How does a small protein hold on to a surface that is part grease and part charge? The target here is a formamidopyrimidine-DNA glycosylase catalytic domain-containing protein, and its site mixes aromatic rings with acidic and basic side chains and stretches of accessible backbone. A binder has to cover the nonpolar parts without leaving polar groups cut off from both water and a partner.

The target sequence: MIEAPEARYLSEQLNRTVRGKKITDVFAQYTPHKFAWFYGNPEEYPERLAGKTIDEINPRGGMIEIKAGEMLLILTDGVNLRYFAPGERLPAKHQLLIGFEDESCLVASVRMYGGLWCFPNEGFDAPISAYYEAAKNKPQVMSEEFSKEYFMELINAEDAQKKTAKAFLATEQTIPGLGNGVLQDILYNARIHPKTKINALSTEKRENLYDKVKSTLHEIYEQGGRSTETDIFGKNGGYIPHLSKDTAGTACPRCGETIKKENYLGGSIYYCSGCQVNNIS

The starting design, a helical minibinder of 69 residues: GDKEIDELFKKMDNDDFYSLREYLKRNFGKSLTKRNAKKVLRIAHRNAKKGYISVKHVASAIKYVLKND

This is the structural model for those sequences.
């Protein structure tokens, strides 16, 4: 599942590759998929999109927002997006194809589950997706708007003080696009245990946490995303997580202590017991 | 049908389900147990009559399942 750094990386690839292209063909549900979820009837997507020009592509949390005239196309996390040049062989299975005047195309395929949502960008009541609304209306975590001042307002708020580091950073869409996948190395780099409560952090540690959010996400982005994710050309990202199921039970490269795994807030957490000390149990 | 949904959930480890739960929560505003998420997908699939599933089918299924939980 892509998160903020992959969404940024892919959006930049798309802007360099398909921005300014005129849409000529749209095929929705080419291969039926029971866990591909559409906004409205996908049979209407050709009429909505054909003749439009790709205006811009933006990351929204872990989603890709494609603007084409008055229409938005949202590809949620769980959707794999590929670009094909004119004449390249297309995959046999997909859920959405957008063909351009130059005979290039974008092809979207749903892995386990995901959303493919086409709707007007203004004047339309879109009743379903609190995530898209939160991601659209909050600073993108990798943008200049997600400043130290903005982060310090979030982390110093009274309602944050009793939350753990995981709960504060990676839940309730407080920071859209920061999920459990990128959380692990952020906290490793900040030397904060996932269960440490915010009120146990000094101002200096809170400011350092901001720095590690930005630097860790930027490192992932610079390497083309995490190695489990692919770009629009099918190339795997270059960033190999320091903390994952693959490193659990191995020695921490900084201190030699064993990397631990626990279940917390419904998902796995990974941490170094030597570097990320927490006295709360 | 229901069989495809059952096969999806059999193949899901704990982190796969966490991802699905968080996806449903952030898009539809409701936290679901694994059992209820399975029911939601079954109902949404059954209610989709044109061979596609929309966000409205999923949202309606969530409301129904939580009302009867």
């Amino acid at each position: 599942m892509i998160e903020a750094p992959e969404a940024r990386y892919l959006s930049e690839q798309l802007n360099r590759t398909v921005r300014g292209k005129k849409i000529t063909d749209v095929f929705a549900q080419y291969t039926p998929h029971k866990f591909a979820w559409f906004y409205g009837n996908p049979e209407e997507y050709p009429e909505r999109l054909a003749g439009k020009t790709i205006d811009e592509i933006n990351p929204r949390g872990g989603m890709i927002e494609i603007k084409a005239g008055e229409m938005l196309l949202i590809l949620t996390d769980g959707v794999n997006l590929r670009y094909f040049a004119p004449g390249e062989r297309l995959p046999a299975k997909h859920q959405l194809l957008i063909g351009f005047e130059d005979e290039s195309c974008l092809v979207a395929s749903v892995r386990m589950y995901g959303g493919l949502w086409c709707f007007p960008n203004e004047g339309f009541d879109a009743p379903i997706s609190a995530y898209y609304e939160a991601a659209k209306n909050k600073p993108q975590v990798m943008s200049e708007e997600f400043s130290k001042e903005y982060f310090m307002e979030l982390i110093n708020a009274e309602d944050a003080q009793k939350k753990t580091a995981k709960a504060f950073l990676a839940t309730e869409q407080t920071i859209p696009g920061l999920g459990n996948g990128v959380l692990q190395d952020i906290l490793y780099n900040a030397r904060i245990h996932p269960k440490t409560k915010i009120n146990a952090l000094s101002t200096e540690k809170r400011e350092n946490l901001y720095d590690k959010v930005k630097s860790t996400l930027h490192e992932i982005y610079e390497q083309g995303g995490r190695s489990t994710e692919t770009d629009i050309f099918g190339k795997n990202g270059g960033y190999i997580p320091h903390l994952s199921k693959d490193t659990a039970g191995t020695a921490c490269p900084r201190c030699g202590e064993t990397i631990k795994k626990e279940n917390y807030l419904g998902g796995s957490i990974y941490y170094c017991s030597g570097c990320q000390v927490n006295n709360i149990s | 049908g229901d069989k495809e949904i059952d096969e999806l959930f059999k193949k899901m480890d704990n982190d796969d389900f966490y991802s699905l739960r968080e996806y449903l929560k952030r898009n539809f505003g409701k936290s679901l147990t694994k059992r209820n998420a399975k029911k939601v997908l079954r109902i949404a699939h059954r209610n989709a009559k044109k061979g596609y599933i929309s966000v409205k089918h999923v949202a309606s299924a969530i409301k129904y399942v939580l009302k009867n939980d």

Every structure and binding outcome here is predicted by computation, and none is measured. Each mutant makes one edit to the best binder so far, the incumbent, and is compared with it.

What comes of changing asparagine 27 to glutamine? In the binder's second helix, Asn27 makes backbone hydrogen bonds with target Ser129 and Ala130, a further hydrogen bond to Ser129, and contact with Tyr131.

Result: The mutant is predicted to bind worse. Gln27 keeps most of these contacts and reaches target Trp117, but loses the backbone bond with Ser129. Its extra methylene may disturb the spacing between the chains.

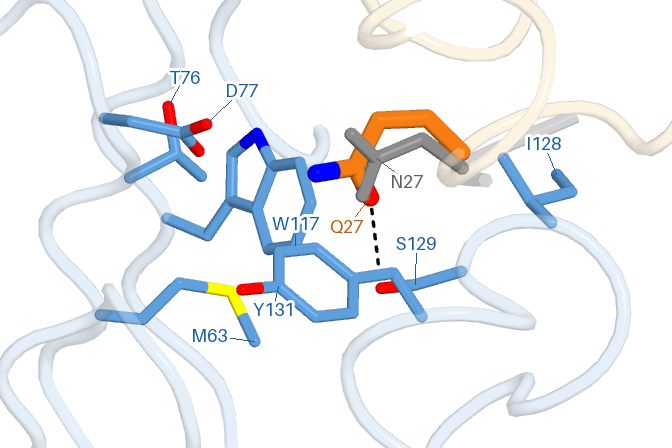
Asparagine 27 to glutamine, with the old side chain in gray, the new one in orange and target residues, including Trp117, Ser129 and Tyr131, in blue. Each close-up shows one of several predicted models, with close polar atoms joined by dashes; the text goes by what most predictions agree on, which may be fewer bonds.

How does histidine 45 to phenylalanine fare? His45, in the third helix, lies against target Lys34 and hydrogen bonds to it.

Result: The predicted effect is strongly negative. Phe45 still touches the lysine but cannot hydrogen bond, and binder Val55 loses contact with target Tyr39. A ring with no polar group may be a poor neighbor for this charged side chain.

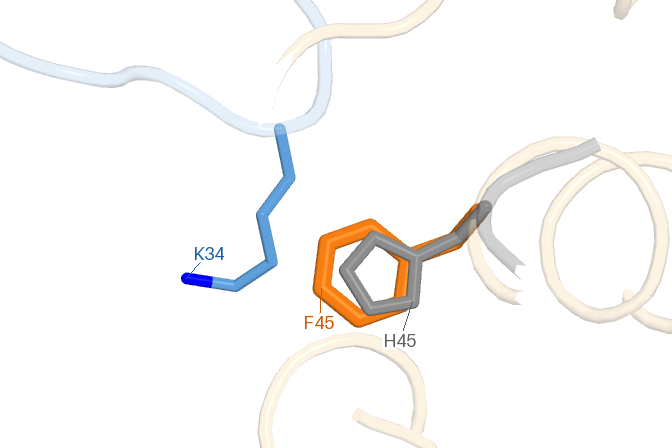
Histidine 45 to phenylalanine, beside target Lys34.

What about tyrosine 52 to leucine? Tyr52 sits in the loop after the third helix, resting on target Asn41 and Pro42.

Result: By the model, this mutant is far less likely to bind. Leu52 touches target Gln29 and Pro42, but backbone hydrogen bonds disappear between binder Gly51 and target Gln29 and between binder Ile53 and target Phe38. Binder Glu4 also leaves target Lys34. The tyrosine may help position the whole loop.

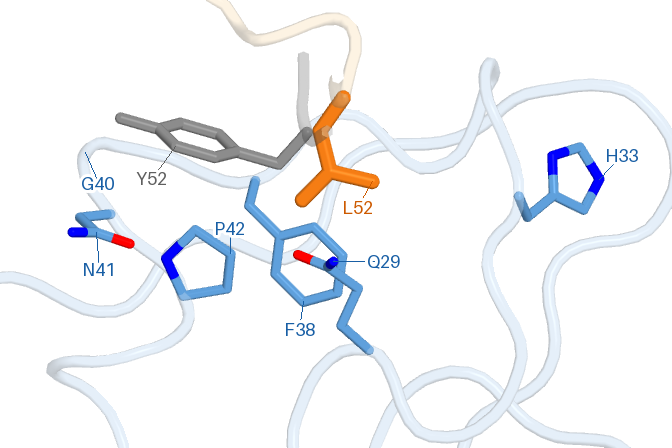
Tyrosine 52 to leucine, with target Gln29, Phe38, Asn41 and Pro42.

What happens with lysine 25 to aspartate? From the second helix, Lys25 forms a salt bridge with target Glu172.

Result: Predicted binding is much worse, and the model cannot place the binder with confidence. The likely cause is that an attraction between opposite charges has become a repulsion between carboxylates.

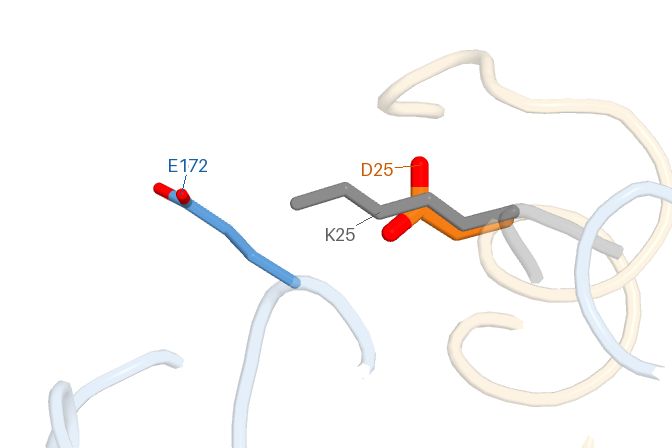
Lysine 25 to aspartate, with target Glu172.

How does the model treat asparagine 27 to isoleucine? The incumbent's Asn27 hydrogen bonds with target Ser129 and Ala130 and leans on Tyr131.

Result: The mutant is far less likely to bind, by the model, and no reliable complex emerges. Isoleucine is branched and has no side-chain hydrogen bonds to offer. Together with the glutamine mutant, this suggests that both the size and the polarity of asparagine matter.

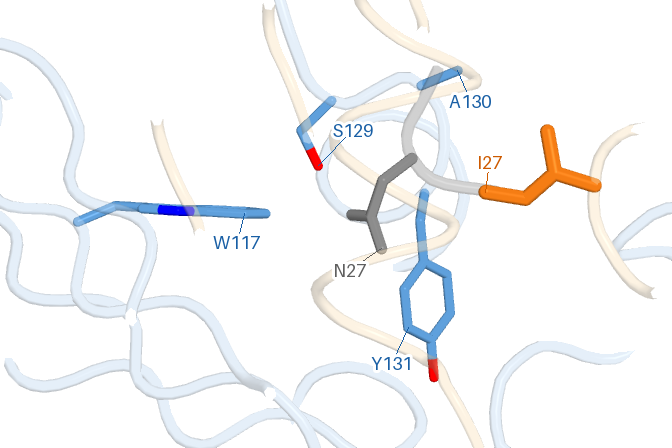
Asparagine 27 to isoleucine, laid onto the earlier design's pose near target Trp117, Ser129, Ala130 and Tyr131.

What does valine 55 to threonine do? Val55, in the fourth helix, pairs its backbone with target Phe38 and touches Tyr39, Trp117 and Ile128.

Result: The mutant is predicted to bind better and becomes the incumbent. Thr55 keeps the bond with target Phe38 and the contact with Trp117, giving up Tyr39 and Ile128. Threonine has nearly the shape of valine, and its hydroxyl may suit a partly exposed spot, though no new contact explains the gain.

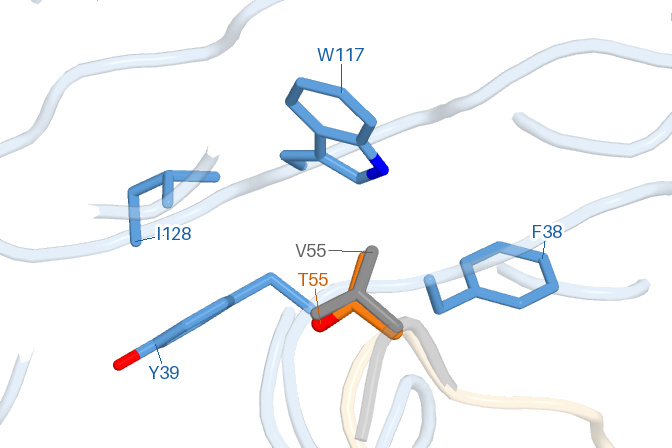
Valine 55 to threonine, among target Phe38, Tyr39, Trp117 and Ile128.

What follows from arginine 26 to tryptophan? Arg26, in the second helix, forms a salt bridge with target Asp77, shares a backbone hydrogen bond with Tyr131, and lies against Tyr131 and Gln173.

Result: The predicted effect is large and negative, leaving the binder's placement uncertain. Tryptophan cannot replace the positive charge, and its rigid rings probably fit badly where a flexible chain lay.

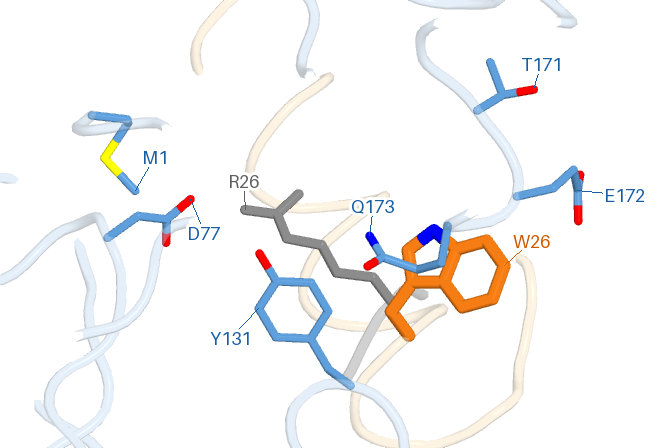
Arginine 26 to tryptophan, with target Asp77, Tyr131, Glu172 and Gln173.

And aspartate 16 to isoleucine? Asp16 sits early in the second helix, against target Met112.

Result: This mutant is predicted to bind much worse. Ile16 only grazes target Met112 and Tyr113, while binder Ile5, Phe9 and Met12 lose their respective contacts with target Lys34, Phe35 and Met112. Aspartate often stabilizes the start of a helix, so replacing it may shift this end of the binder.

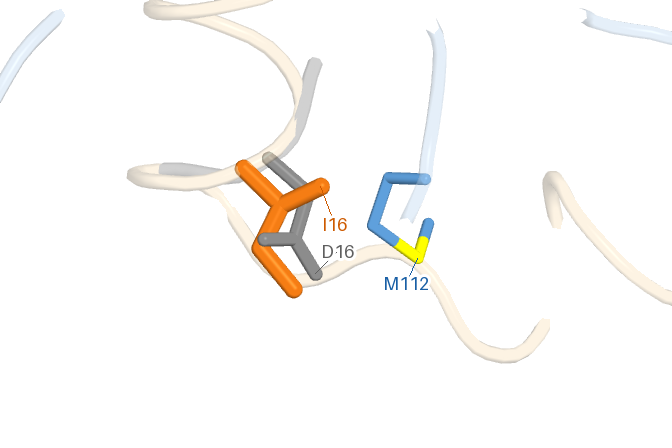
Aspartate 16 to isoleucine, beside target Met112.

What is the effect of asparagine 14 to glutamine? At the start of the second helix, Asn14 just brushes target Gly266.

Result: Predicted binding is essentially unchanged, and the incumbent stays. The longer Gln14 hydrogen bonds to target Asn263. Binder Asn27 gains contact with target Tyr131, while binder Ile5 loses target Lys34, so the changes may cancel.

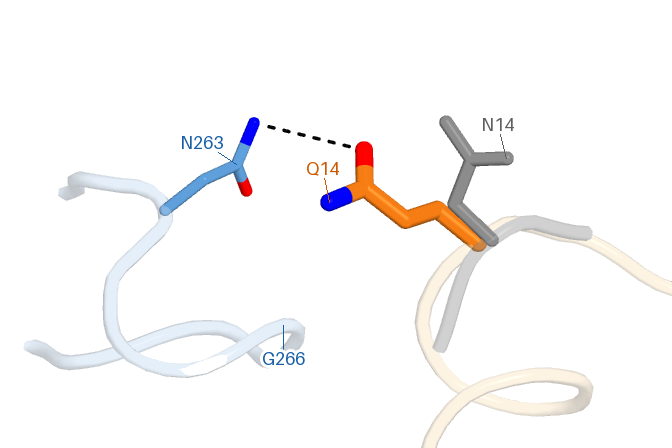
Asparagine 14 to glutamine, with target Asn263 and Gly266.

How does tyrosine 23 to glutamine turn out? Tyr23 reaches from the second helix to sit among target Trp37, Thr76, Asp77, Tyr113 and Gly114, hydrogen bonding to Thr76 and the backbone of Gly115.

Result: By the model, binding becomes far less likely. Gln23 still touches target Trp37 and Tyr113 and finds a hydrogen bond to Asp77, but the original bonds are gone. Despite some new contacts elsewhere, binder Ser19, Asn27 and Gly51 lose backbone bonds to the target. This pocket appears to need a ring to fill it and a hydroxyl at its far end.

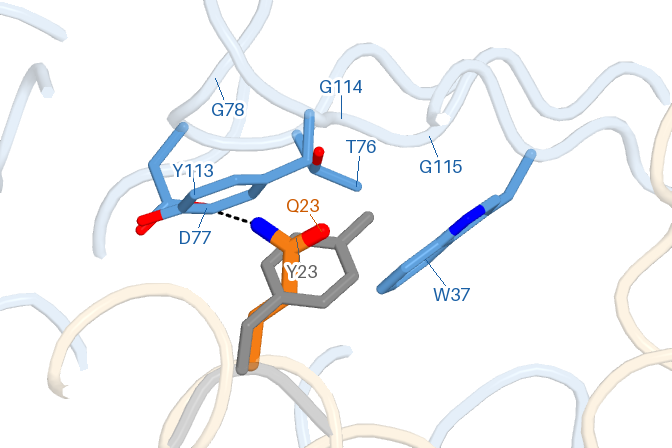
Tyrosine 23 to glutamine, among target Trp37, Thr76, Asp77, Tyr113 and Gly115.

What about serine 19 to aspartate? Ser19, also in the second helix, hydrogen bonds through its backbone to target Tyr113.

Result: The predicted effect is about neutral, and the edit is not kept. Asp19 makes the same bond, which probably explains the tolerance, since the side chain takes no part in it. Binder Asn27 picks up target Tyr131, and binder Ile53 lets go of target Lys34.

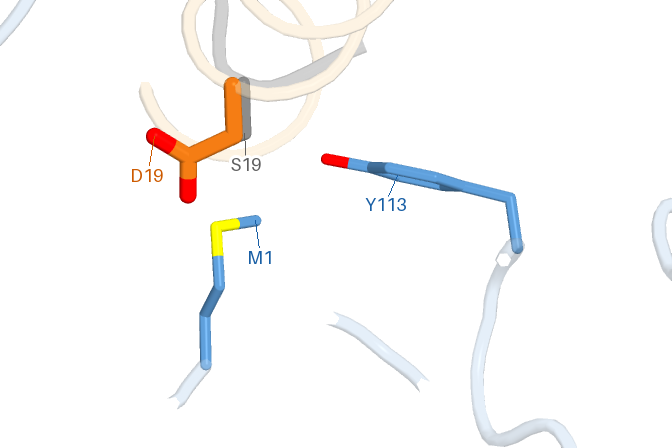
Serine 19 to aspartate, with target Met1 and Tyr113.

What comes of histidine 45 to tyrosine? In the current incumbent, His45 rests on target Lys34 without a hydrogen bond.

Result: The model rates this mutant more likely to bind, and Tyr45 joins Thr55 in the incumbent. The new ring stays against target Lys34, and binder Asn27 gains contact with target Tyr131. The contrast with phenylalanine suggests that a polar group on the ring helps, although no hydrogen bond from the hydroxyl to the target appears and the two edits are made on different incumbents.

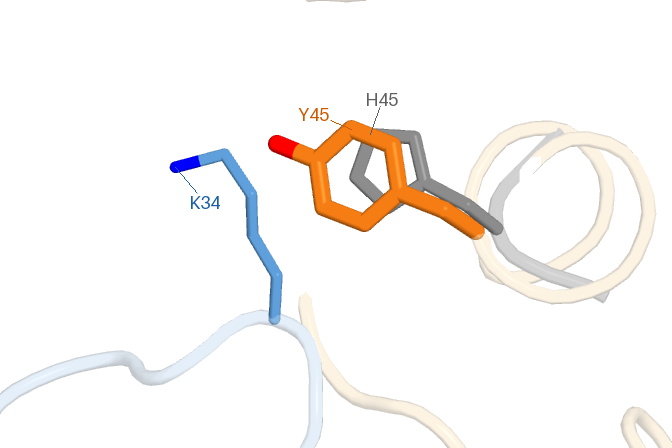
Histidine 45 to tyrosine, beside target Lys34.

How does aspartate 16 to isoleucine fare on this incumbent? Asp16 still lies against target Met112.

Result: Once again, predicted binding is much worse. This time Ile16 keeps the contact with the methionine, so the interface offers no explanation. A role for aspartate in the binder's own structure remains plausible.

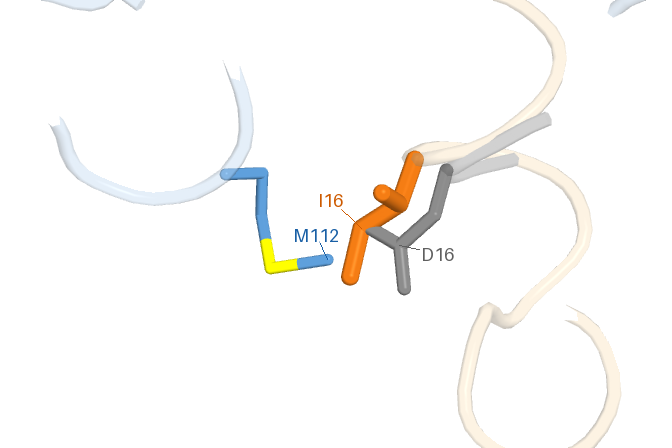
Aspartate 16 to isoleucine, with target Met112.

What happens with isoleucine 53 to leucine? Ile53, in the loop before the fourth helix, touches target Lys34 and Trp37 and pairs its backbone with Phe38.

Result: The predicted effect is strongly negative. Leu53 keeps target Trp37 and Phe38 and loses only Lys34, which seems too little to account for it. Isoleucine branches at the beta carbon, next to the backbone, and may favor an extended loop shape that leucine supports less well.

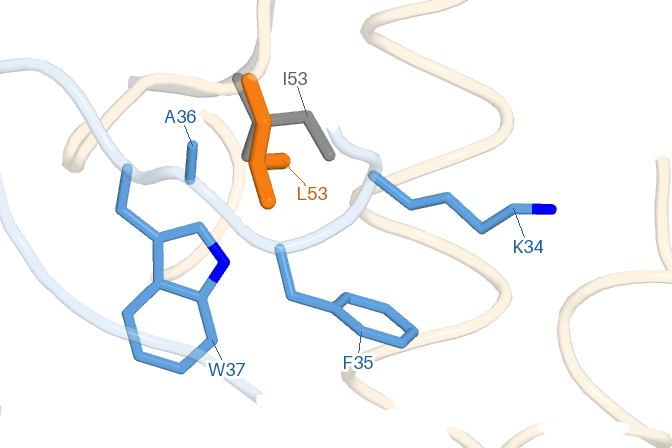
Isoleucine 53 to leucine, with target Lys34, Phe35, Ala36 and Trp37.

What does valine 58 to tyrosine do? Val58, in the fourth helix, sits against target Trp37.

Result: The mutant is far less likely to bind, by the model, which settles on no dependable arrangement of the chains. Several binder side chains already surround this tryptophan, so there is probably no room for a large ring.

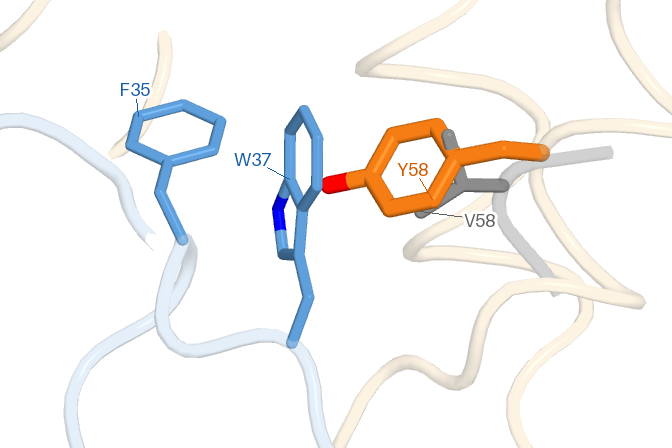
Valine 58 to tyrosine, near target Phe35 and Trp37.

And isoleucine 53 to threonine? The incumbent's Ile53 contacts target Lys34 and Trp37, with its backbone bonded to Phe38.

Result: This mutant is predicted to bind much better and takes over as incumbent. Thr53 retains only the backbone bond. Binder Ala44 and Tyr45 now reach target Phe35, while binder Asp16, Gly51 and Tyr52 lose their respective contacts with target Met112, Gln29 and Asn41. Threonine keeps the beta branch that leucine lacks, and its smaller size may let the third helix settle closer.

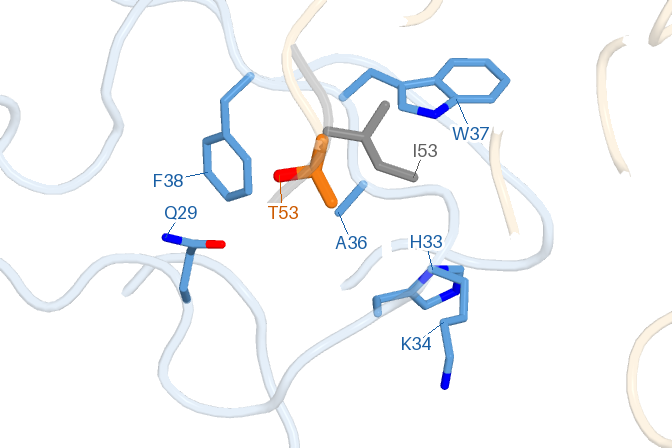
Isoleucine 53 to threonine, with target Gln29, Lys34, Trp37 and Phe38.

The best design overall carries valine 55 to threonine, histidine 45 to tyrosine and isoleucine 53 to threonine. It is predicted to bind far better than the starting design, with a confidently modelled interface.

Its sequence: GDKEIDELFKKMDNDDFYSLREYLKRNFGKSLTKRNAKKVLRIAYRNAKKGYTSTKHVASAIKYVLKND

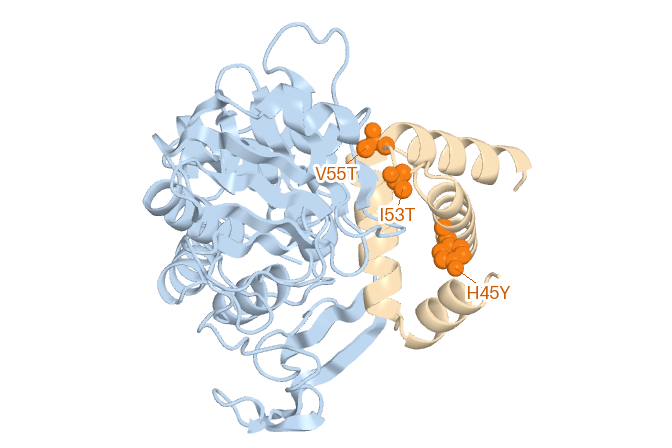
The final complex, with the target in pale blue, the binder in pale orange and the side chains that differ from the start as orange spheres.

So what does this target want? Along the binder's second helix, the predictions favor closely matched chemistry: a ring with a hydroxyl at position 23, positive charges at 25 and 26 facing target Glu172 and Asp77, and a short amide at 27 beside target Ser129. They also favor keeping Asp16, for reasons the contacts leave open, while positions 14 and 19 tolerate the polar replacements tried.

Target Phe35 and Trp37 are covered in the model by aliphatic side chains, including binder Ile5, Leu8, Leu24, Leu41 and Val58. Around that patch, the predictions favor tyrosine at 45 against target Lys34 and Phe35, and small, beta-branched threonines at 53 and 55, where the binder's backbone pairs with target Phe38. They disfavor removing the salt bridges, losing the rings at 23 or 52, adding bulk at 58, using leucine at 53, and putting purely nonpolar side chains at 16, 27 or 45.